# Substitutions in a minibinder against the ribonuclease P protein component

The target was the ribonuclease P protein component: MLAGAHRITAGDDYKLVVRRGVRIVGPHLVTYLRRNPEKAPARFGFIVAKSIGGAVRRNRVRRRLKAASFALLGSTRPGTDVVIRALPSSTDAPWSILHAELSDALEKFQRTSGPSGAGKNQATIRLDR

The starting binder, the first reference: GVEEIVDRIPNMSEKELKELFKELQKDKDFANEVFNQFYTKYPGQISPPIEKFLTELTIFLLQ

Co-folded model of the target and the binder:
């Protein structure tokens, strides 16, 4: 569903977002977000480690996060790189909960990223729910 | 084990966190479990030294 132009595939791009991006911590996801000021489309990458569950569960989480990212493309500013790390609680979360959490992270990032506050990799923001 | 280490992280010094990171690099599966359980149990306890530790751990685990 999420087209290739909207996917982060290179390992170095993942590392850049994690190292230099803003970290937003929620109950199901750790979301890293970084502005890419070139006129690139918004891009999403996913980290679903073996430790969160078996292959069937990991694939389902991955599919749900891809679907949530696709649903949020219209409200995501161009030039935004997003890396989403699933926490174990995401395996039991309904799609609507994962979607809402990702939406809240995007909103918070886009509200706070207007100033040059996209400093290197020093901000962690919590989603209080 | 994993639980013992996770419970110590909020009170670890920067030096202790660096030593922990070196040990975690020896076993990626163990490191992933420490990461996940820490965020699950102590998401509100991310001081600057812990933030740096978690960032470096995340970078290592991507490989």
């Amino acid at each position: 569903m999420l087209a290739g132009a909207h996917r982060i595939t290179a390992g170095d791009d993942y590392k850049l977002v994690v190292r230099r991006g803003v970290r937003i911590v929620g109950p199901h996801l750790v979301t890293y977000l970084r502005r890419n000021p070139e006129k690139a489309p918004a891009r999403f990458g996913f980290i679903v480690a073996k430790s969160i569950g078996g292959a069937v569960r990991r694939n389902r989480v991955r599919r749900r996060l891809k679907a949530a990212s696709f649903a949020l493309l219209g409200s995501t500013r161009p030039g935004t790189d997003v890396v989403i790390r699933a926490l174990p609680s995401s395996t039991d979360a309904p799609w609507s909960i994962l979607h809402a959490e990702l939406s809240d992270a995007l909103e918070k990032f886009q509200r706070t990223s207007g100033p040059s506050g996209a400093g290197k990799n020093q901000a962690t923001i919590r989603l209080d729910r | 084990g994993v639980e013992e280490i996770v419970d110590r992280i909020p009170n670890m010094s920067e030096k202790e966190l660096k030593e922990l990171f070196k040990e975690l690099q020896k076993d990626k599966d163990f490191a992933n479990e420490v990461f996940n359980q820490f965020y699950t149990k102590y998401p509100g306890q991310i001081s600057p030294p812990i933030e740096k530790f978690l960032t470096e751990l995340t970078i290592f685990l991507l490989q």

All structures and effects on binding were computed, and none was measured.

## Trial 1: tyrosine in place of Glu51, glutamate in place of Thr55

In binder helix 4, Glu51 hydrogen-bonded to target Thr124, and Thr55 to target Arg23. Replacing both gave a large predicted loss, and the reference stayed. The variant could not be placed reliably on the target, leaving each substitution's share unknown.

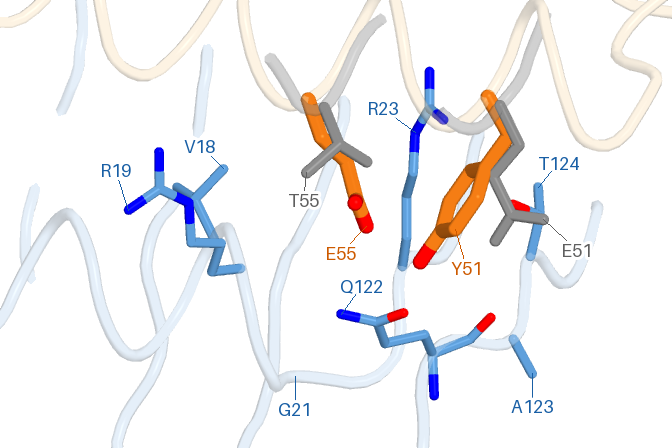
Tyrosine and glutamate in place of Glu51 and Thr55 near target Arg23 and Thr124, with old side chains gray, new ones orange and target residues blue. In every panel, a dashed line is a polar contact in that particular model; the text follows the consensus of the predictions, so the two can differ.

## Trial 2: tryptophan in place of Ile59

Ile59, also in binder helix 4, lay against target Lys15, Val18 and Arg19. The tryptophan variant ranked far worse and was dropped. Its binding geometry was uncertain, but an indole may be too bulky to sit against this target helix.

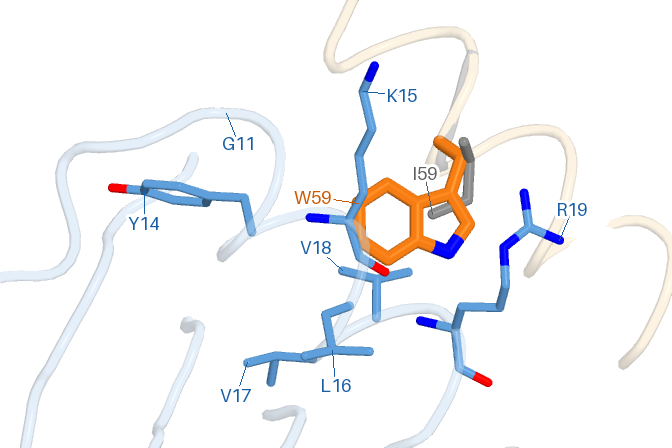
Tryptophan in place of Ile59, overlaid on the reference pose beside target Lys15, Val18 and Arg19.

## Trial 3: arginine in place of Glu33, isoleucine in place of Leu62

Binder Glu33, in helix 3, grazed target Ser51, while Leu62, in helix 4, met target Tyr14, Lys15 and Ile47. Predicted affinity hardly changed, and neither substitution was kept. Arg33 remained peripheral, and Ile62 retained Tyr14 and Ile47, suggesting that these hydrophobic contacts mattered more than the one lost with Lys15.

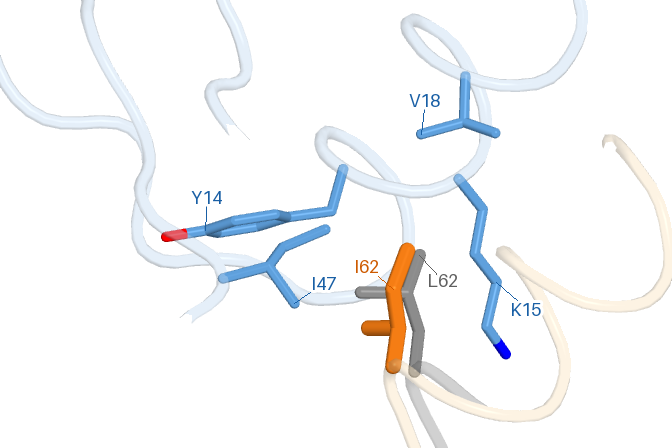
Isoleucine in place of Leu62, near target Tyr14, Lys15 and Ile47.

## Trial 4: glutamine in place of Pro43, tyrosine in place of Leu54

The backbone of binder loop residue Pro43 hydrogen-bonded to target Arg126, and Leu54, in helix 4, brushed target Arg23. The pair ranked worse and was discarded. No dependable pose emerged, though a looser loop or crowding by tyrosine could have contributed.

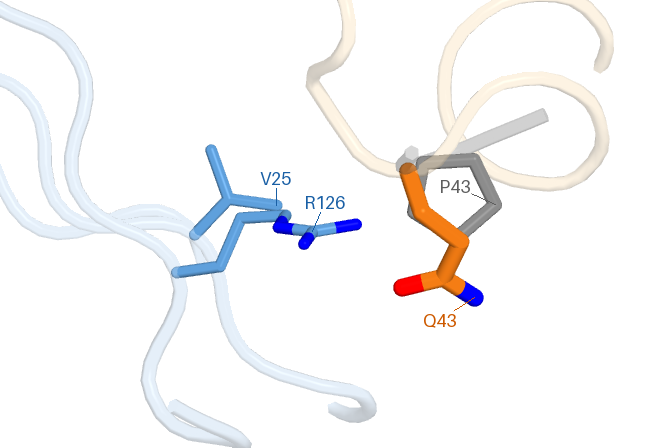
Glutamine in place of Pro43, near target Val25 and Arg126.

## Trial 5: isoleucine in place of Asn32

From binder helix 3, Asn32 hydrogen-bonded to target Arg85. This substitution was expected to reduce affinity sharply and was not retained. The new contacts were unresolved, but isoleucine's side chain cannot accept a hydrogen bond, which probably deprived the arginine of a partner.

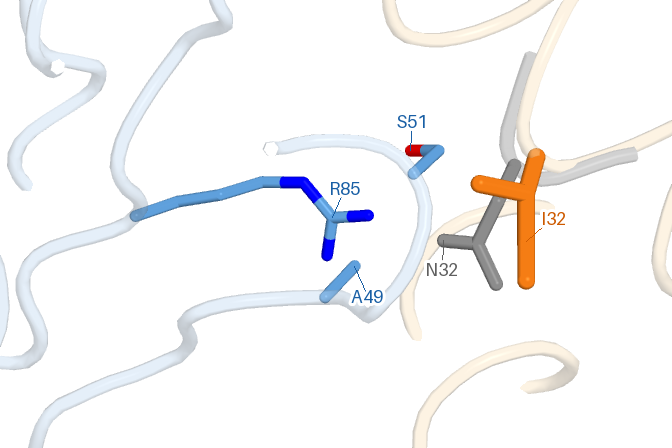
Isoleucine in place of Asn32, near target Ala49, Ser51 and Arg85.

## Trial 6: lysine in place of Tyr39, serine in place of Pro43

Tyr39, in binder helix 3, hydrogen-bonded to target Arg23 and rested on Val25, Val30 and Leu87; binder Pro43 engaged target Arg126. A large predicted loss left the reference unchanged. The complex was poorly defined, but lysine plausibly suited neither the hydrophobic patch nor the nearby positive charge.

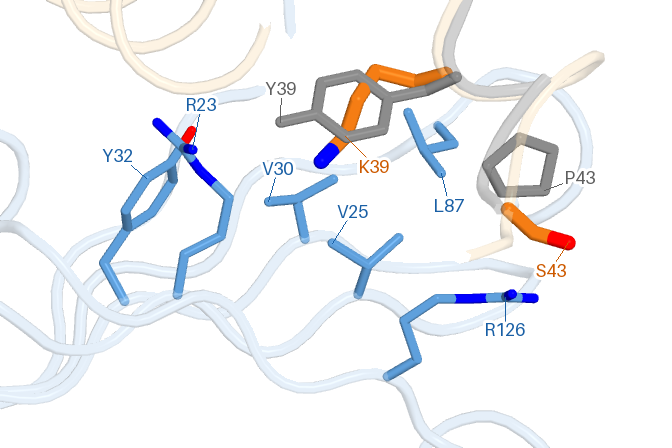
Lysine and serine in place of Tyr39 and Pro43, overlaid on the reference pose near target Arg23, Val25 and Arg126.

## Trial 7: tyrosine in place of Thr55, glutamate in place of Gln63

Binder Thr55 hydrogen-bonded to target Arg23, and the terminal Gln63 touched target Lys15. The variant ranked far worse and was set aside. With no trustworthy pose, crowding by the larger ring at position 55 was only a possible cause.

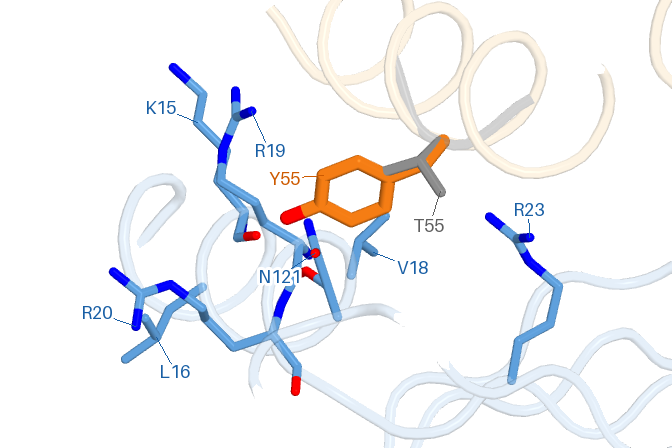
Tyrosine in place of Thr55, overlaid on the reference pose near target Val18, Arg19 and Arg23.

## Trial 8: aspartate in place of Tyr39, alanine in place of Pro43

Binder Tyr39 covered target Val25, Val30 and Leu87, while Pro43 held target Arg126 through its backbone. These substitutions were expected to reduce affinity and went no further. The new contacts were uncertain; as in trial 6, losing the aromatic ring, the rigid proline or both may have been responsible.

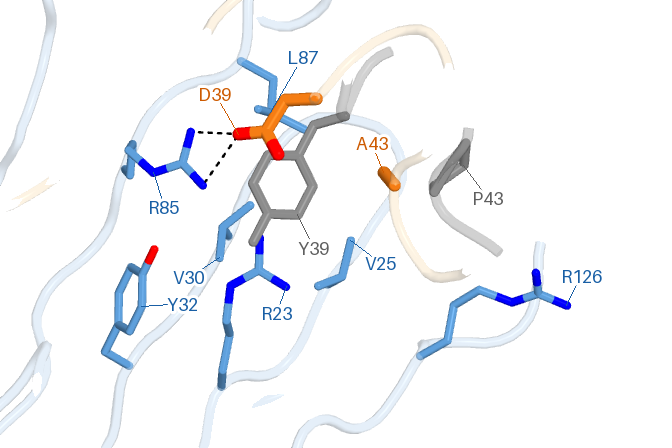
Aspartate and alanine in place of Tyr39 and Pro43, near target Val25, Val30, Leu87 and Arg126.

## Trial 9: leucine in place of Thr40, arginine in place of Glu51

Thr40, in binder helix 3, scarcely reached target Pro88, and Glu51 hydrogen-bonded to target Thr124. The predicted loss was large, so the reference stood. No clear binding mode emerged, although a long cation at position 51 might have repelled target Arg23.

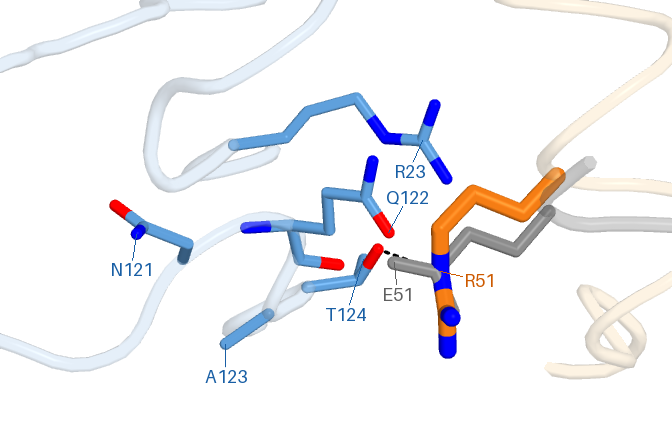
Arginine in place of Glu51, near target Arg23 and Thr124.

## Trial 10: threonine in place of Asn32, glutamate in place of Gln63

Binder Asn32 hydrogen-bonded to target Arg85, and Gln63 leaned on target Lys15. This pair ranked worse and was not adopted. Threonine may have been too short to replace the amide, but the pose was unreliable and Glu63 was never tested alone.

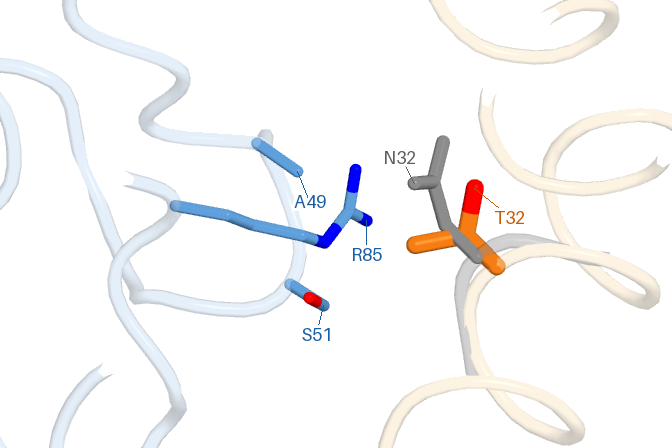
Threonine in place of Asn32, near target Ala49, Ser51 and Arg85.

## Trial 11: serine in place of Glu51

Binder Glu51, the hydrogen-bond partner of target Thr124, was now changed alone. Serine was expected to enhance affinity greatly, and the variant became the reference. Binder Ser51 hydrogen-bonded to target Arg23 through both backbone and side chain. Its small size probably let the arginine approach closely, outweighing the lost negative charge.

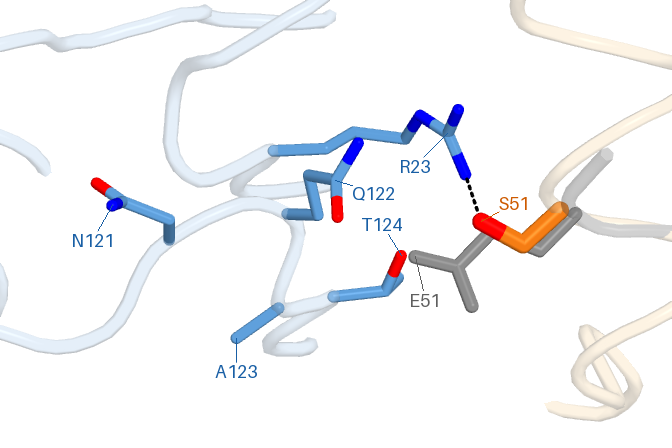
Serine in place of Glu51, near target Arg23 and Thr124.

## Trial 12: alanine in place of Val6, aspartate in place of Asn36

Val6, in binder helix 1, had no consistent target contact. Asn36, in helix 3, hydrogen-bonded to target Ser51 and Arg85 and touched Pro88. Together the substitutions brought a predicted gain, and both were carried forward.

Asp36 kept those partners and formed a salt bridge with Arg85, while binder Asn32 lost contact with target Ser51, and Ile59 with target Arg19. The charge pairing was the likelier source of the gain, though neither substitution was isolated.

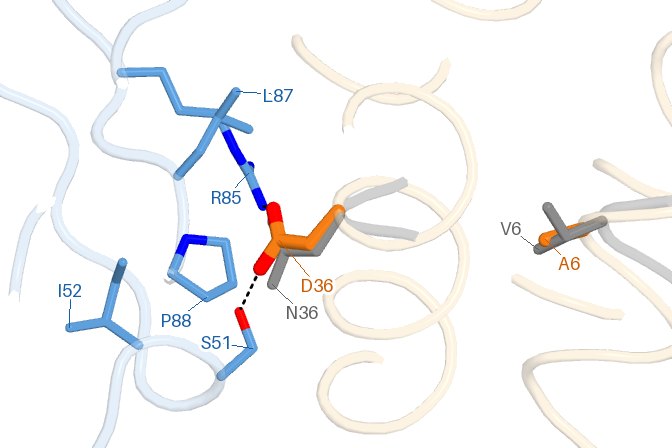
Aspartate and alanine in place of Asn36 and Val6, with target Ser51, Arg85 and Pro88.

## Trial 13: leucine in place of Asn32, tryptophan in place of Asp36

Binder Asn32 touched target Ala49 and hydrogen-bonded to Arg85, the salt-bridge partner of binder Asp36. The variant ranked far worse and was abandoned. Its placement was doubtful, but two hydrophobic side chains presumably left Arg85 without its polar partners.

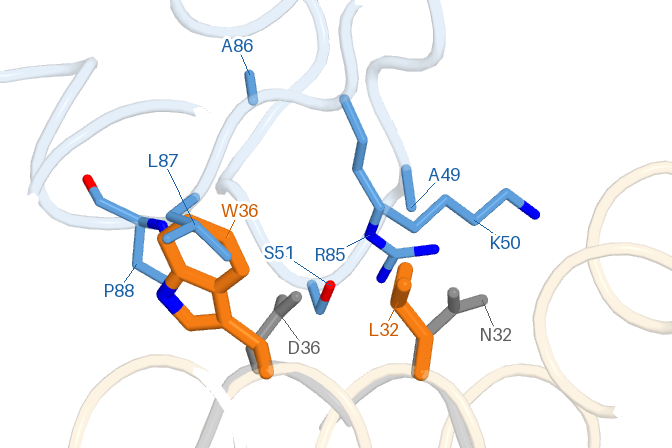
Leucine and tryptophan in place of Asn32 and Asp36, overlaid on the reference pose near target Ala49, Arg85 and Pro88.

## Trial 14: arginine in place of Glu33

Binder Glu33 still only skimmed target Ser51. Reversing its charge left the ranking about level, and the reference remained. Arg33 made equally little contact, suggesting a tolerant edge position. Elsewhere, binder Ile59 regained target Arg19 without evident benefit.

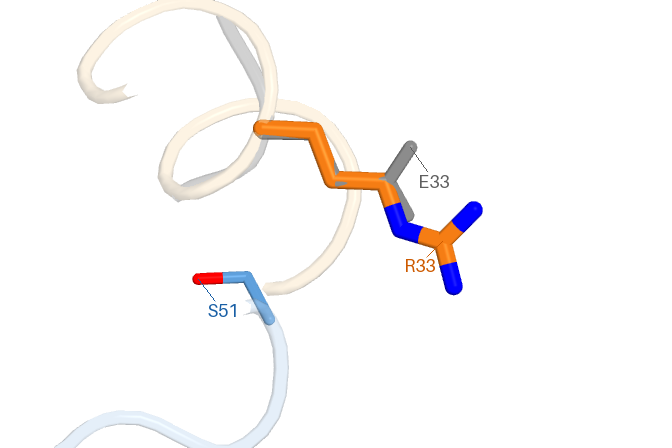
Arginine in place of Glu33, near target Ser51.

## Trial 15: leucine in place of Phe35, serine in place of Gly44

Phe35, in binder helix 3, lay against target Arg85, and loop residue Gly44 made glancing contact with target Arg126. The pair ranked better and became the reference.

Leu35 preserved the Arg85 contact, and Ser44 settled against Arg126. Binder Tyr39 gained a hydrogen bond to target Tyr32, Asp36 reached target Leu87, and Ile59 recovered target Arg19. A closer overall fit seemed likely, but could not be credited to either substitution alone.

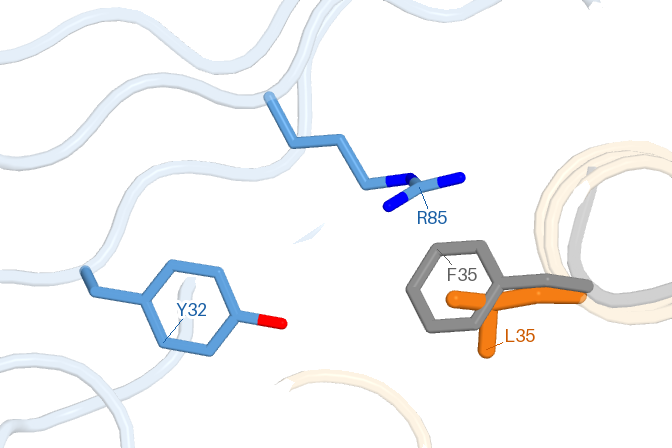
Leucine in place of Phe35, near target Tyr32 and Arg85.

## Trial 16: leucine in place of Ser51

Binder Ser51 held target Arg23 through backbone and side-chain hydrogen bonds. Leucine was expected to reduce affinity, so serine stayed. Leu51 merely rested against the arginine. Binder Pro43 gained contact with target Val25, but Tyr39 lost its bond to target Tyr32, and Ile46 parted from target Thr124. Nonpolar contact apparently could not repay the lost hydrogen bonds.

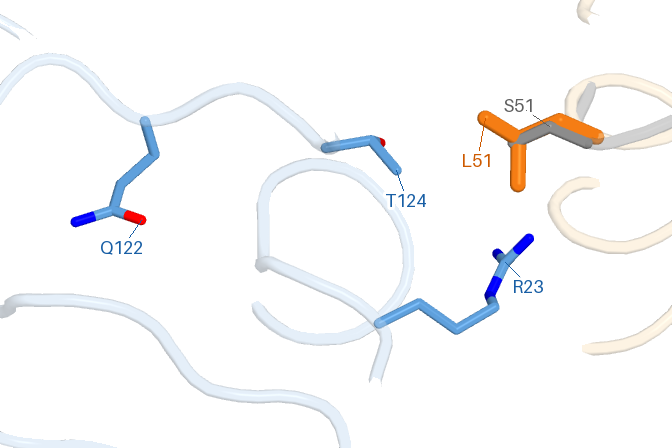
Leucine in place of binder Ser51, near target Arg23, Gln122 and Thr124.

## The final design and the target's preferences

The best design came from trial 15 and ranked far better than the start, with a confidently predicted interface. It carried Ala6, Leu35, Asp36, Ser44 and Ser51: GVEEIADRIPNMSEKELKELFKELQKDKDFANEVLDQFYTKYPSQISPPISKFLTELTIFLLQ

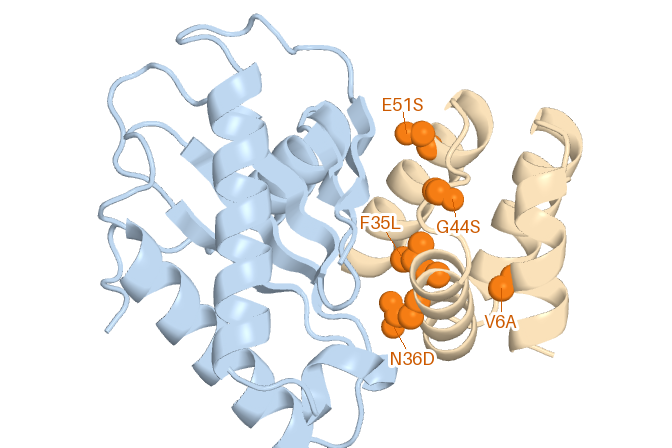
The final complex, with the target pale blue, the binder pale orange and side chains differing from the start as orange spheres.

The predictions favored compact polar partners for the target's arginines: binder Asn32 and Asp36 for Arg85, and binder Ser51 and Thr55 for Arg23. Binder Glu56, never varied, formed a salt bridge with target Arg19.

Around these, they favored well-fitted hydrophobic contacts: binder Tyr39 over target Val25, Val30 and Leu87, Ile59 against target Val18, and leucine or isoleucine at 62 against target Tyr14 and Ile47. Binder Leu35 and Ser44 were favored as a pair, with Pro43 retained beside target Arg126.

The clearest binder choices to avoid were isoleucine at 32, tryptophan at 59 and leucine in place of Ser51. Paired substitutions also argued, less directly, against bulky residues at 36, 51 or 55 and charged residues at 39.